# Substitutions in a minibinder designed against a Xanthomonas YezG family protein

The target is a YezG family immunity protein from Xanthomonas.

Target sequence: MKSDNEIYNEIASILVDAAPADAEKLKINAEMKHGDDHCKSVYYYENKDGHEDWFIPNGKDINEKIMDLLIDLRRYFRLNNLFKDGSPWVAISMVIDINKSKVYSDFFYE

Starting binder sequence: REEIYEGDVFRVEDEDGNTVRVDIQYIVELDEDEDGNRVPRIVFPKIDSDNPEAAREVAREFLRR

Predicted structure:
């Protein structure tokens, strides 16, 4: 089973490859509810001038790859007893600072 | 006018019990109804799936809203 850090790094790698070439920060908001049968993803970037915008991820099956990694991440949380009050999170927000190679994540519960 | 790209992946079972993946990609614009409320309007949907018939049914149900 992959660790949480391996999963974050894989998501970040996919997003960097899928993002506009001038992006310096990336953000993904993903909503999954409690099941593993739906994932809604929205992607944003910020360039060096501070402009923020949404983007369409470039590449094959990006939304599906992200969903699978988030399913793995929730499994990691479940197996390691990391959920708040035992209930799985229903959404995640990730920010990738490309220049600093730093990833931030926030989890959202109902 | 506000707009945003949204990618929705669904996993559903077909009539034979097989899992079908449906990826619906679209731009959502926020319009205003007669009462001034912001309402989403789907623009430029793209549907990708290994099972087009199942995908059409999922998309119909999802986009009907």
């Amino acid at each position: 089973m992959k660790s949480d850090n391996e999963i974050y790094n894989e998501i970040a790698s996919i997003l960097v490859d899928a993002a506009p070439a001038d992006a310096e920060k990336l953000k993904i908001n993903a909503e999954m509810k409690h099941g593993d049968d739906h994932c809604k993803s929205v992607y944003y970037y910020e360039n060096k001038d501070g402009h923020e915008d949404w983007f369409i991820p470039n590449g094959k099956d990006i939304n599906e790859k992200i969903m699978d990694l988030l399913i793995d991440l929730r499994r990691y949380f479940r197996l390691n007893n990391l959920f708040k009050d035992g209930s799985p999170w229903v959404a995640i927000s990730m920010v990738i600072d490309i220049n600093k190679s730093k990833v931030y994540s926030d989890f959202f519960y109902e | 006018r506000e707009e945003i790209y949204e990618g929705d992946v669904f996993r559903v079972e077909d009539e034979d019990g097989n899992t079908v993946r449906v990826d619906i990609q679209y731009i959502v614009e926020l319009d205003e109804d007669e009462d001034g409320n912001r309402v989403p309007r789907i623009v430029f949907p793209k549907i990708d799936s290994d099972n087009p018939e199942a995908a059409r049914e999922v998309a119909r149900e999802f986009l009907r809203r």

All structures and effects described here are computed, and none has been confirmed by experiment.

## Trial 1: Arg11Glu/Ile27Val

Arg11, in the binder's first strand, pairs its backbone with target Asp37, packs against Met67 and forms salt bridges to Glu64 and Asp68. Ile27, in the second strand, rests on target Trp54. The substitutions are predicted to be deleterious, and the starting design remains the parent sequence. The variant cannot be placed reliably on the target. Glutamate may be repelled by the acidic patch that arginine complements, although the shorter side chain at 27 could also contribute.

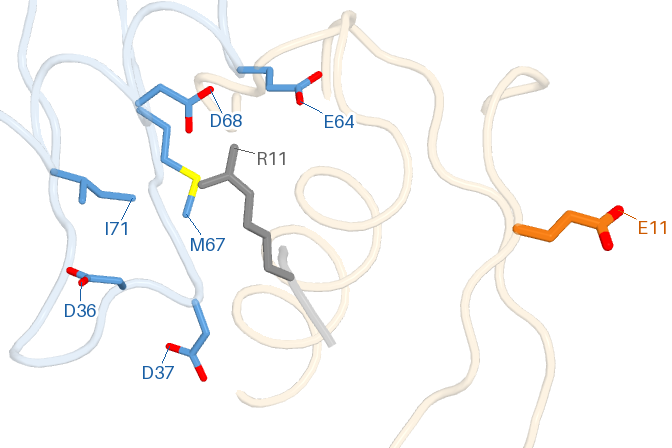
Arg11Glu overlaid on the earlier pose near target Asp37, Glu64 and Asp68, with the old side chain gray, the new one orange and target residues blue. In every panel, a dashed line is a polar contact in that particular model; the text follows the consensus of the predictions, so the two can differ.

## Trial 2: Asp8Glu/Arg21Gln

Binder Asp8, in the first strand, hydrogen-bonds to target His38 and lies against Lys40, while Arg21, in the second, makes a salt bridge with target Glu64. By the model, this variant is far more likely to bind, and it becomes the parent sequence. Glu8 keeps the aspartate's contacts, and Gln21 hydrogen-bonds to Glu64. Elsewhere, binder Arg11 settles against Asp37 but loses its salt bridge to Glu64, Asp23 loses a hydrogen bond to target Asn63, and Asp48 is no longer near target Asp61. Relief of that repulsion may help, but the contacts do not clearly explain so large a gain.

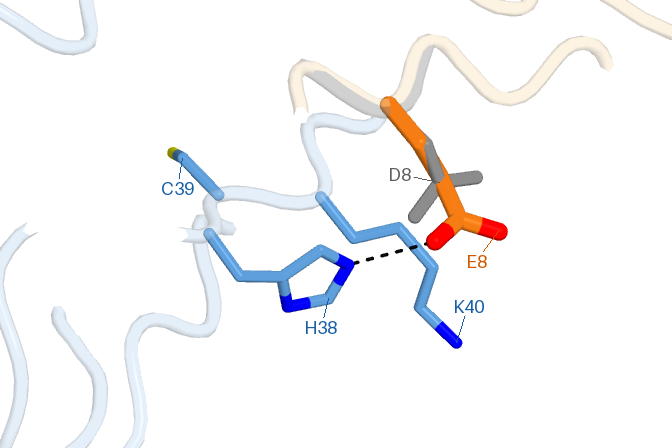
Asp8Glu beside target His38, Cys39 and Lys40.

## Trial 3: Glu6Arg/Arg11Trp

Glu6 of the binder's first strand lies over target Lys40 and Val42, forming a salt bridge with the lysine. Arg11 contacts target Asp37, Met67 and Asp68. A strongly deleterious effect is predicted, so the parent sequence stands. No dependable binding geometry emerges. Arginine at 6 would face another positive charge, and tryptophan cannot pair ionically with Asp68; either could be responsible.

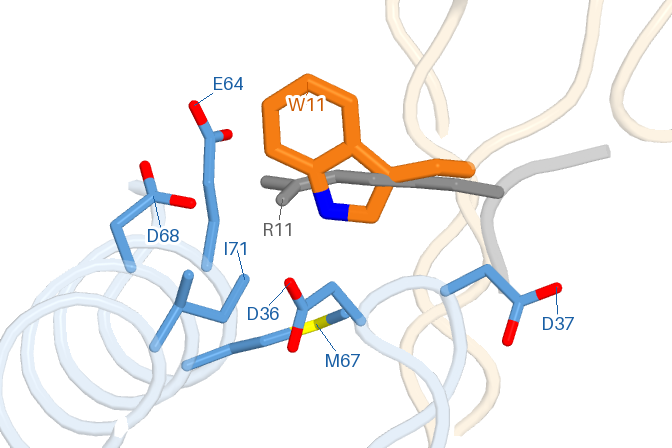
Arg11Trp near target Asp37, Met67 and Asp68.

## Trial 4: Gln25Glu/Ala55Gly

Gln25, in the binder's second strand, only grazes target Asn63, and Ala55, in its helix, has no consistent contact with the target. The model makes this variant much less likely to bind, and it is discarded. Its placement is uncertain, and such sparse contacts offer little explanation. Glycine may destabilize the helix, or the added negative charge may suit this acidic surface poorly.

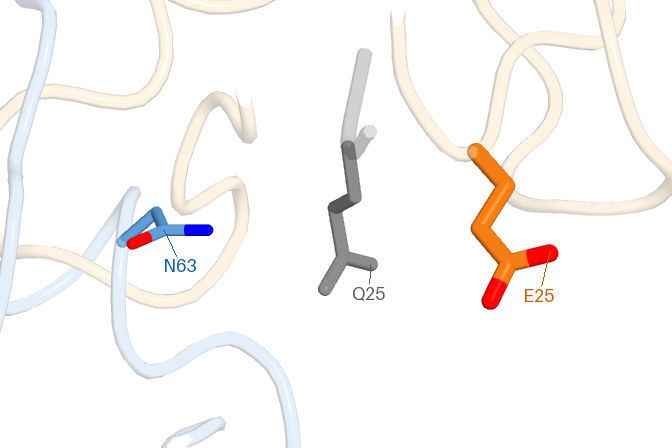
Gln25Glu overlaid on the earlier pose, with target Asn63.

## Trial 5: Arg1Met/Val9His

At the binder's N-terminus, Arg1 forms a salt bridge with target Asp53 and leans on Trp54. Val9 pairs its backbone with target Cys39 and packs against Asn63 and Met67. This combination is predicted to be deleterious and is not kept. Met1 makes no lasting contact, whereas His9 preserves the valine's contacts and also reaches Glu64. Binder Arg11 and Asp23 recover their bonds to Glu64 and Asn63, respectively, while Gln21 loses its hydrogen bond. The cost may come from releasing the terminus or from fitting a polar ring against Met67.

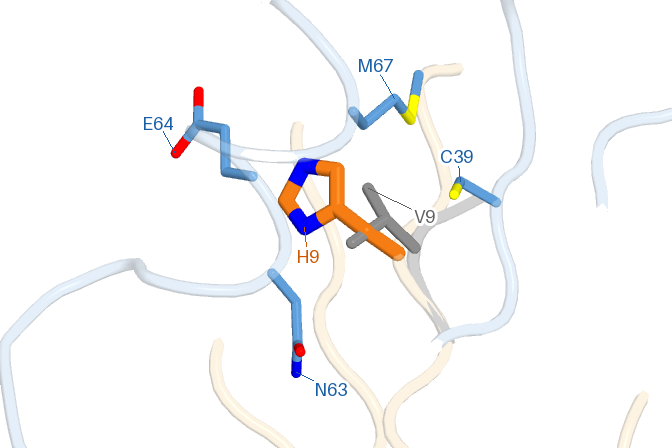
Val9His among target Cys39, Asn63, Glu64 and Met67.

## Trial 6: Ile4Arg/Asp23Val

Binder Ile4, in the first strand, packs against target Val42, Tyr44 and Trp54. Asp23, in the second, sits close to target Asp61 and Glu64. The pair is predicted to be beneficial and is carried forward in the parent sequence. Arg4 retains Val42 and Trp54 but not Tyr44. Val23 packs against Glu64, as binder Val9 now does, and Gln21 gives up its hydrogen bond to that residue. Removing a carboxylate from acidic surroundings plausibly helps, though the effect of Arg4 cannot be separated.

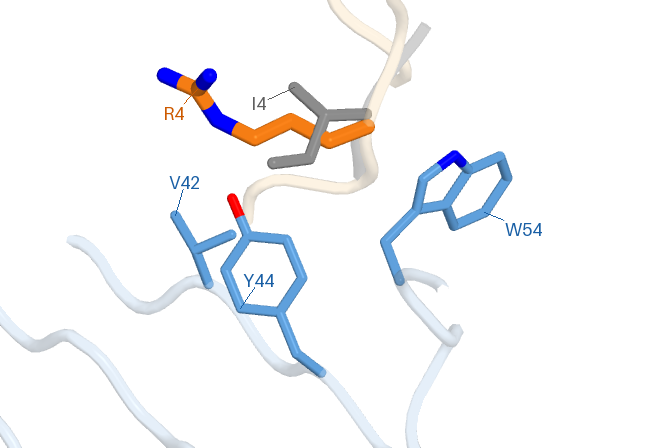
Ile4Arg beside target Val42, Tyr44 and Trp54.

## Trial 7: Arg4Gln/Arg11Ser

Binder Arg4 lies on target Val42 and Trp54, and Arg11 spans Asp37, Met67 and Asp68. Replacing them is predicted to be highly deleterious, leaving the parent sequence unchanged. The model finds no convincing arrangement of the complex. Serine is probably too short to reach Met67 or Asp68, and the variant also has less positive charge to offer an acidic target.

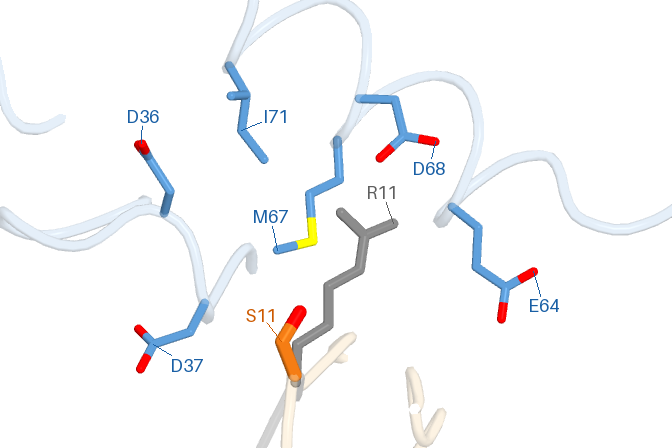
Arg11Ser near target Asp37, Met67 and Asp68.

## Trial 8: Tyr5Met/Arg11Leu

Tyr5, in the binder's first strand, nestles among target Tyr43, Trp54, Ile56 and Pro57 and hydrogen-bonds to Asn63. Arg11 supplies the salt bridge to target Asp68. Binding is far less likely by the model, and neither substitution is retained. The complex is too uncertain for contacts to be assigned. Both replacements are hydrophobic, which suggests that nonpolar packing alone cannot stand in for the tyrosine's ring and hydroxyl together with the arginine's charge.

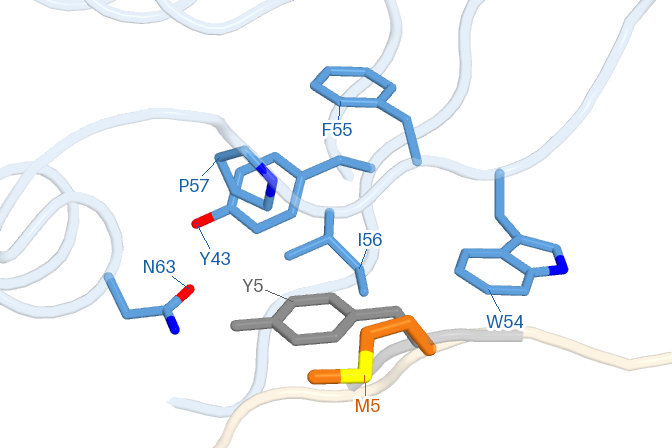
Tyr5Met among target Tyr43, Trp54, Ile56, Pro57 and Asn63.

## Trial 9: Arg4Lys/Arg11Tyr

This trial again alters binder Arg4, which rests on target Val42 and Trp54, and Arg11, which reaches Met67 and Asp68. The predicted effect is severely deleterious, and the parent sequence is kept. No trustworthy pose is obtained. Because lysine preserves the charge at 4, suspicion falls more on the neutral ring at 11, although lysine may also pack differently from arginine.

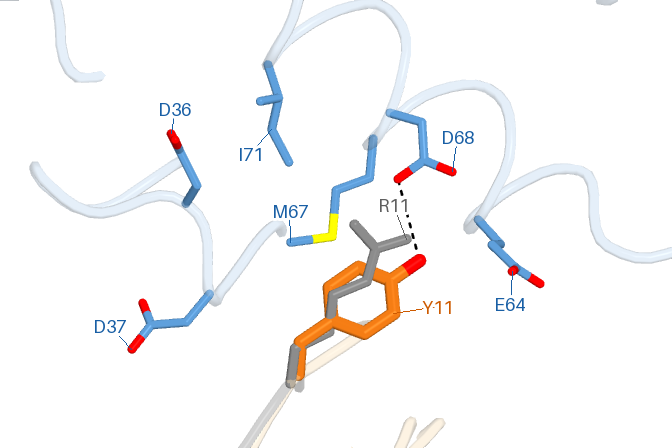
Arg11Tyr near target Asp37, Met67 and Asp68.

## Trial 10: Glu3Leu/Phe10Thr

Near opposite ends of the binder's first strand, Glu3 packs on target Trp54 and hydrogen-bonds to it through the backbone, while Phe10 lies against target His38. The variant is much less likely to bind, by the model, and is set aside. Neither Leu3 nor Thr10 stays in contact with the target. The loss of even the backbone bond suggests that the strand as a whole sits differently.

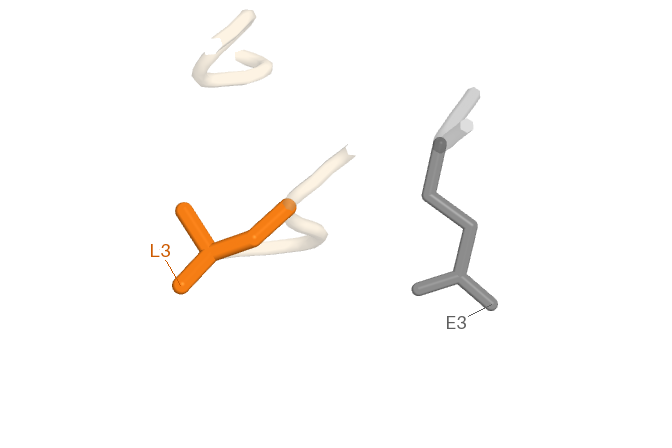
Glu3Leu with the earlier binder overlaid on the new pose, and no target residue near enough to draw.

## Trial 11: Glu8Pro/Gln25Asp

Binder Glu8 hydrogen-bonds to target His38 and packs along Lys40, while Gln25 brushes Asn63. Together these substitutions are predicted to be strongly deleterious, so they are dropped. The binder's position is unresolved. Proline lacks an amide hydrogen and probably distorts the strand between binder Gly7 and Val9, whose backbones pair with target Ser41 and Cys39. The acid at 25 may add to the cost.

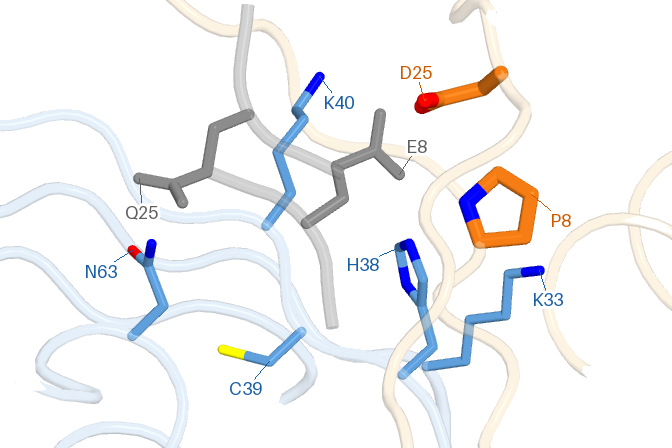
Glu8Pro/Gln25Asp overlaid on the earlier pose, with target His38, Cys39, Lys40 and Asn63.

## Trial 12: Glu6Gln/Val23Thr

Binder Glu6 covers target Val42 and forms a salt bridge with Lys40, and Val23 packs against target Glu64. The model rates this variant less likely to bind, and the parent sequence stays. Gln6 keeps the packing without the salt bridge, while Thr23 adds a hydrogen bond to Glu64. That bond may not repay the cost of removing water from a hydroxyl, but either substitution could account for the decline.

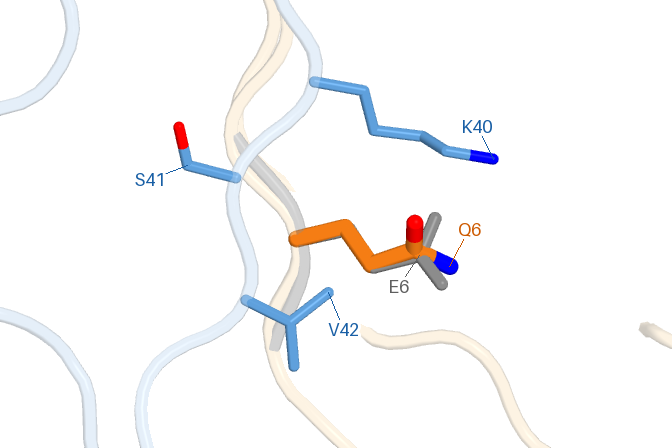
Glu6Gln beside target Lys40, Ser41 and Val42.

## Trial 13: Tyr5Leu/Glu8Ile

Binder Tyr5 occupies the site formed by target Tyr43, Trp54, Ile56 and Pro57, bonding to Asn63, and Glu8 bonds to target His38. A large deleterious effect is predicted, and the variant is not adopted. It has no well-defined placement. Aliphatic side chains cannot make these hydrogen bonds, and leucine, like methionine, probably fits the aromatic site less well than tyrosine.

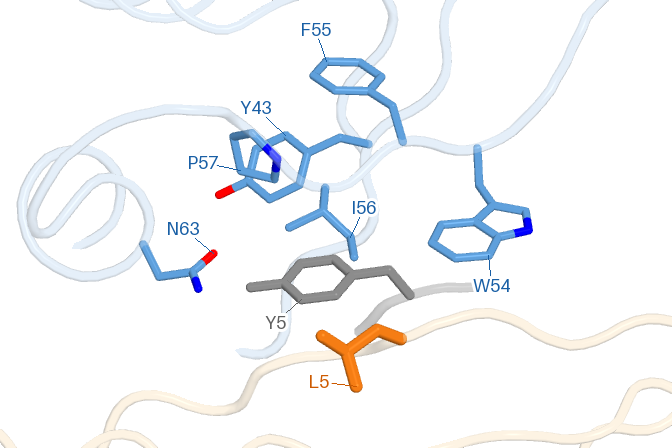
Tyr5Leu among target Tyr43, Trp54, Ile56, Pro57 and Asn63.

## Trial 14: Gln25Val/Tyr26Phe

Gln25 and Tyr26, neighbors in the binder's second strand, make only marginal contact with target Asn63 and Lys40, respectively. Their replacement leaves the binder far less likely to bind in the model, so the parent sequence is retained. The pose is unreliable, and the original contacts do not explain why. Neutral and acidic replacements of Gln25 have now both accompanied large losses, so charge is unlikely to be the whole explanation.

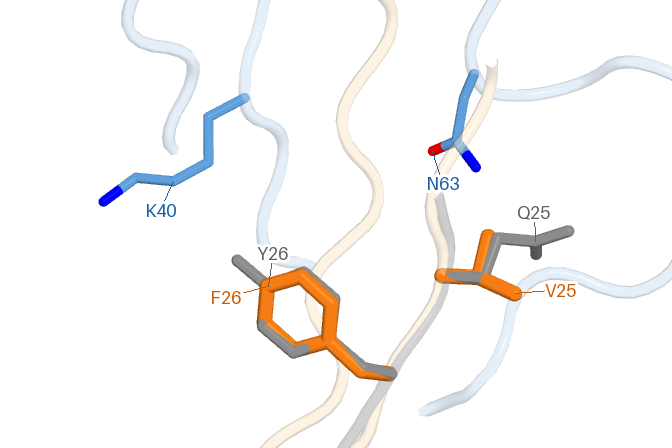
Gln25Val/Tyr26Phe with target Lys40 and Asn63.

## Trial 15: Phe10Val/Arg11Gln

Binder Phe10 rests on target His38, and the adjacent Arg11 engages Asp37, Met67 and Asp68. These substitutions are predicted to be highly deleterious and are not carried forward. The model cannot settle on a bound arrangement. Valine offers no ring to His38 and glutamine no charge to Asp68, which may loosen this end of the strand.

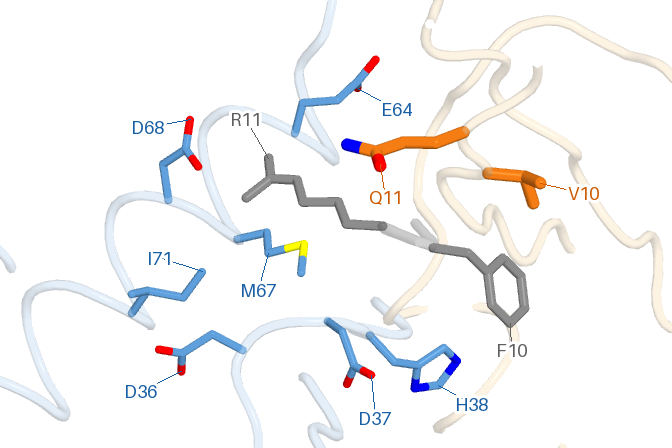
Phe10Val/Arg11Gln overlaid on the earlier pose, with target Asp37, His38, Met67 and Asp68.

## Trial 16: Phe10Met/Arg11Ala

The same binder residues are varied: Phe10, against target His38, and Arg11, against Asp37, Met67 and Asp68. By the model, binding is much less likely, and the parent sequence is unchanged. Met10 still touches His38, and Ala11 keeps the packing and backbone bond with Asp37, but contact with Met67 and Asp68 disappears. Backbone pairing thus seems insufficient without the arginine's reach to the target helix, though Met10 may share the cost.

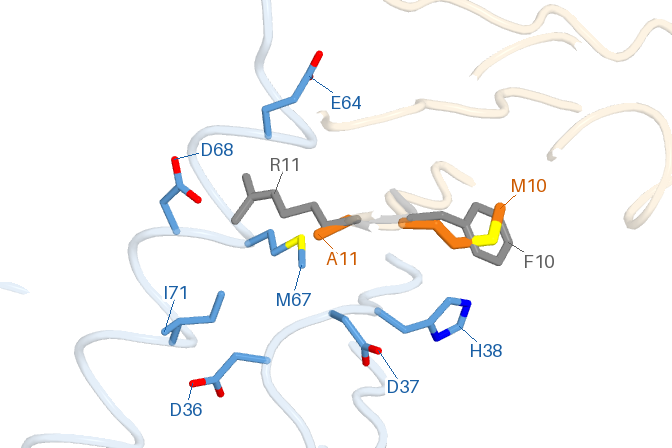
Phe10Met/Arg11Ala near target Asp37, His38, Met67 and Asp68.

## Trial 17: Glu6Val/Phe62Val

Binder Glu6 packs on target Lys40 and Val42 and pairs its charge with the lysine. Phe62, in the binder's helix, makes no persistent target contact. The substitutions are predicted to be beneficial and enter the parent sequence. Val6 keeps the packing, so the salt bridge appears dispensable, while Val62 remains off the interface. Valine's preference for strands and its nonpolar fit against Val42 may explain the gain, although an indirect effect of Val62 is possible.

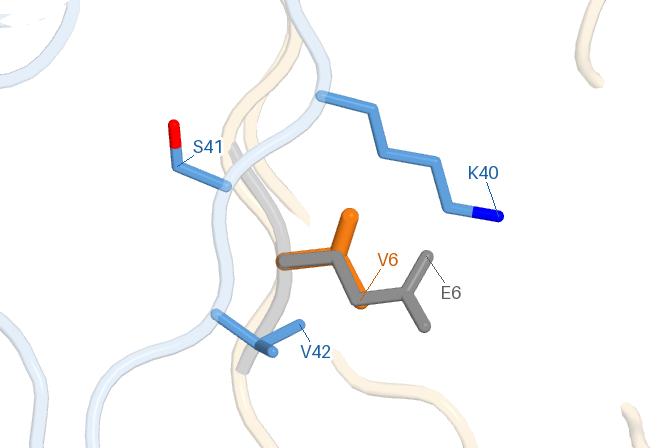
Glu6Val beside target Lys40, Ser41 and Val42.

## The final design and what the target favors

The best design overall carries Ile4Arg/Glu6Val/Asp8Glu/Arg21Gln/Asp23Val/Phe62Val. By the model, it is far more likely to bind than the starting design, and its interface is predicted with confidence.

Final binder sequence: REERYVGEVFRVEDEDGNTVQVVIQYIVELDEDEDGNRVPRIVFPKIDSDNPEAAREVAREVLRR

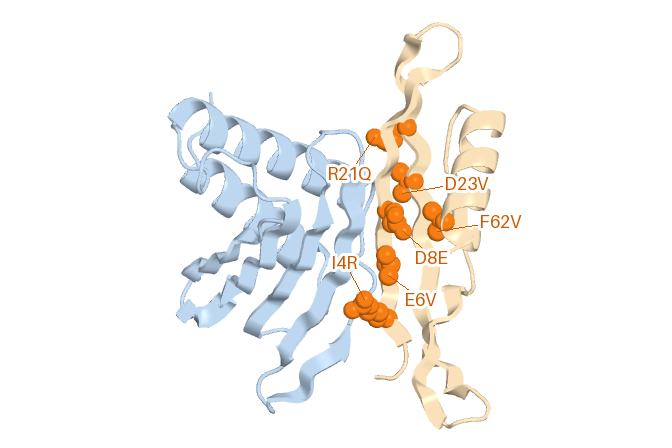
The final complex, with the target pale blue, the binder pale orange and side chains that differ from the start as orange spheres.

The predictions favor a binder strand that pairs with the target's own, joining binder Gly7, Val9 and Arg11 to target Ser41, Cys39 and Asp37. Along it, they favor tyrosine at 5 for the site around target Tyr43 and Trp54, and arginine at 11 to cross Met67 and reach Asp68. Glu8 and Phe10 suit target His38, while Arg1, Glu3, Arg4 and Ile27 gather around Trp54. Compact nonpolar side chains are preferred at 6, against target Val42, and at 9 and 23, against the helix bearing Glu64.

The same predictions argue against proline in the pairing strand, acids facing target Asp61, Glu64 or Asp68, and replacement of binder Tyr5, Phe10, Arg11 or Gln25. Because every substitution is tested with a partner, these preferences for individual positions remain inferences.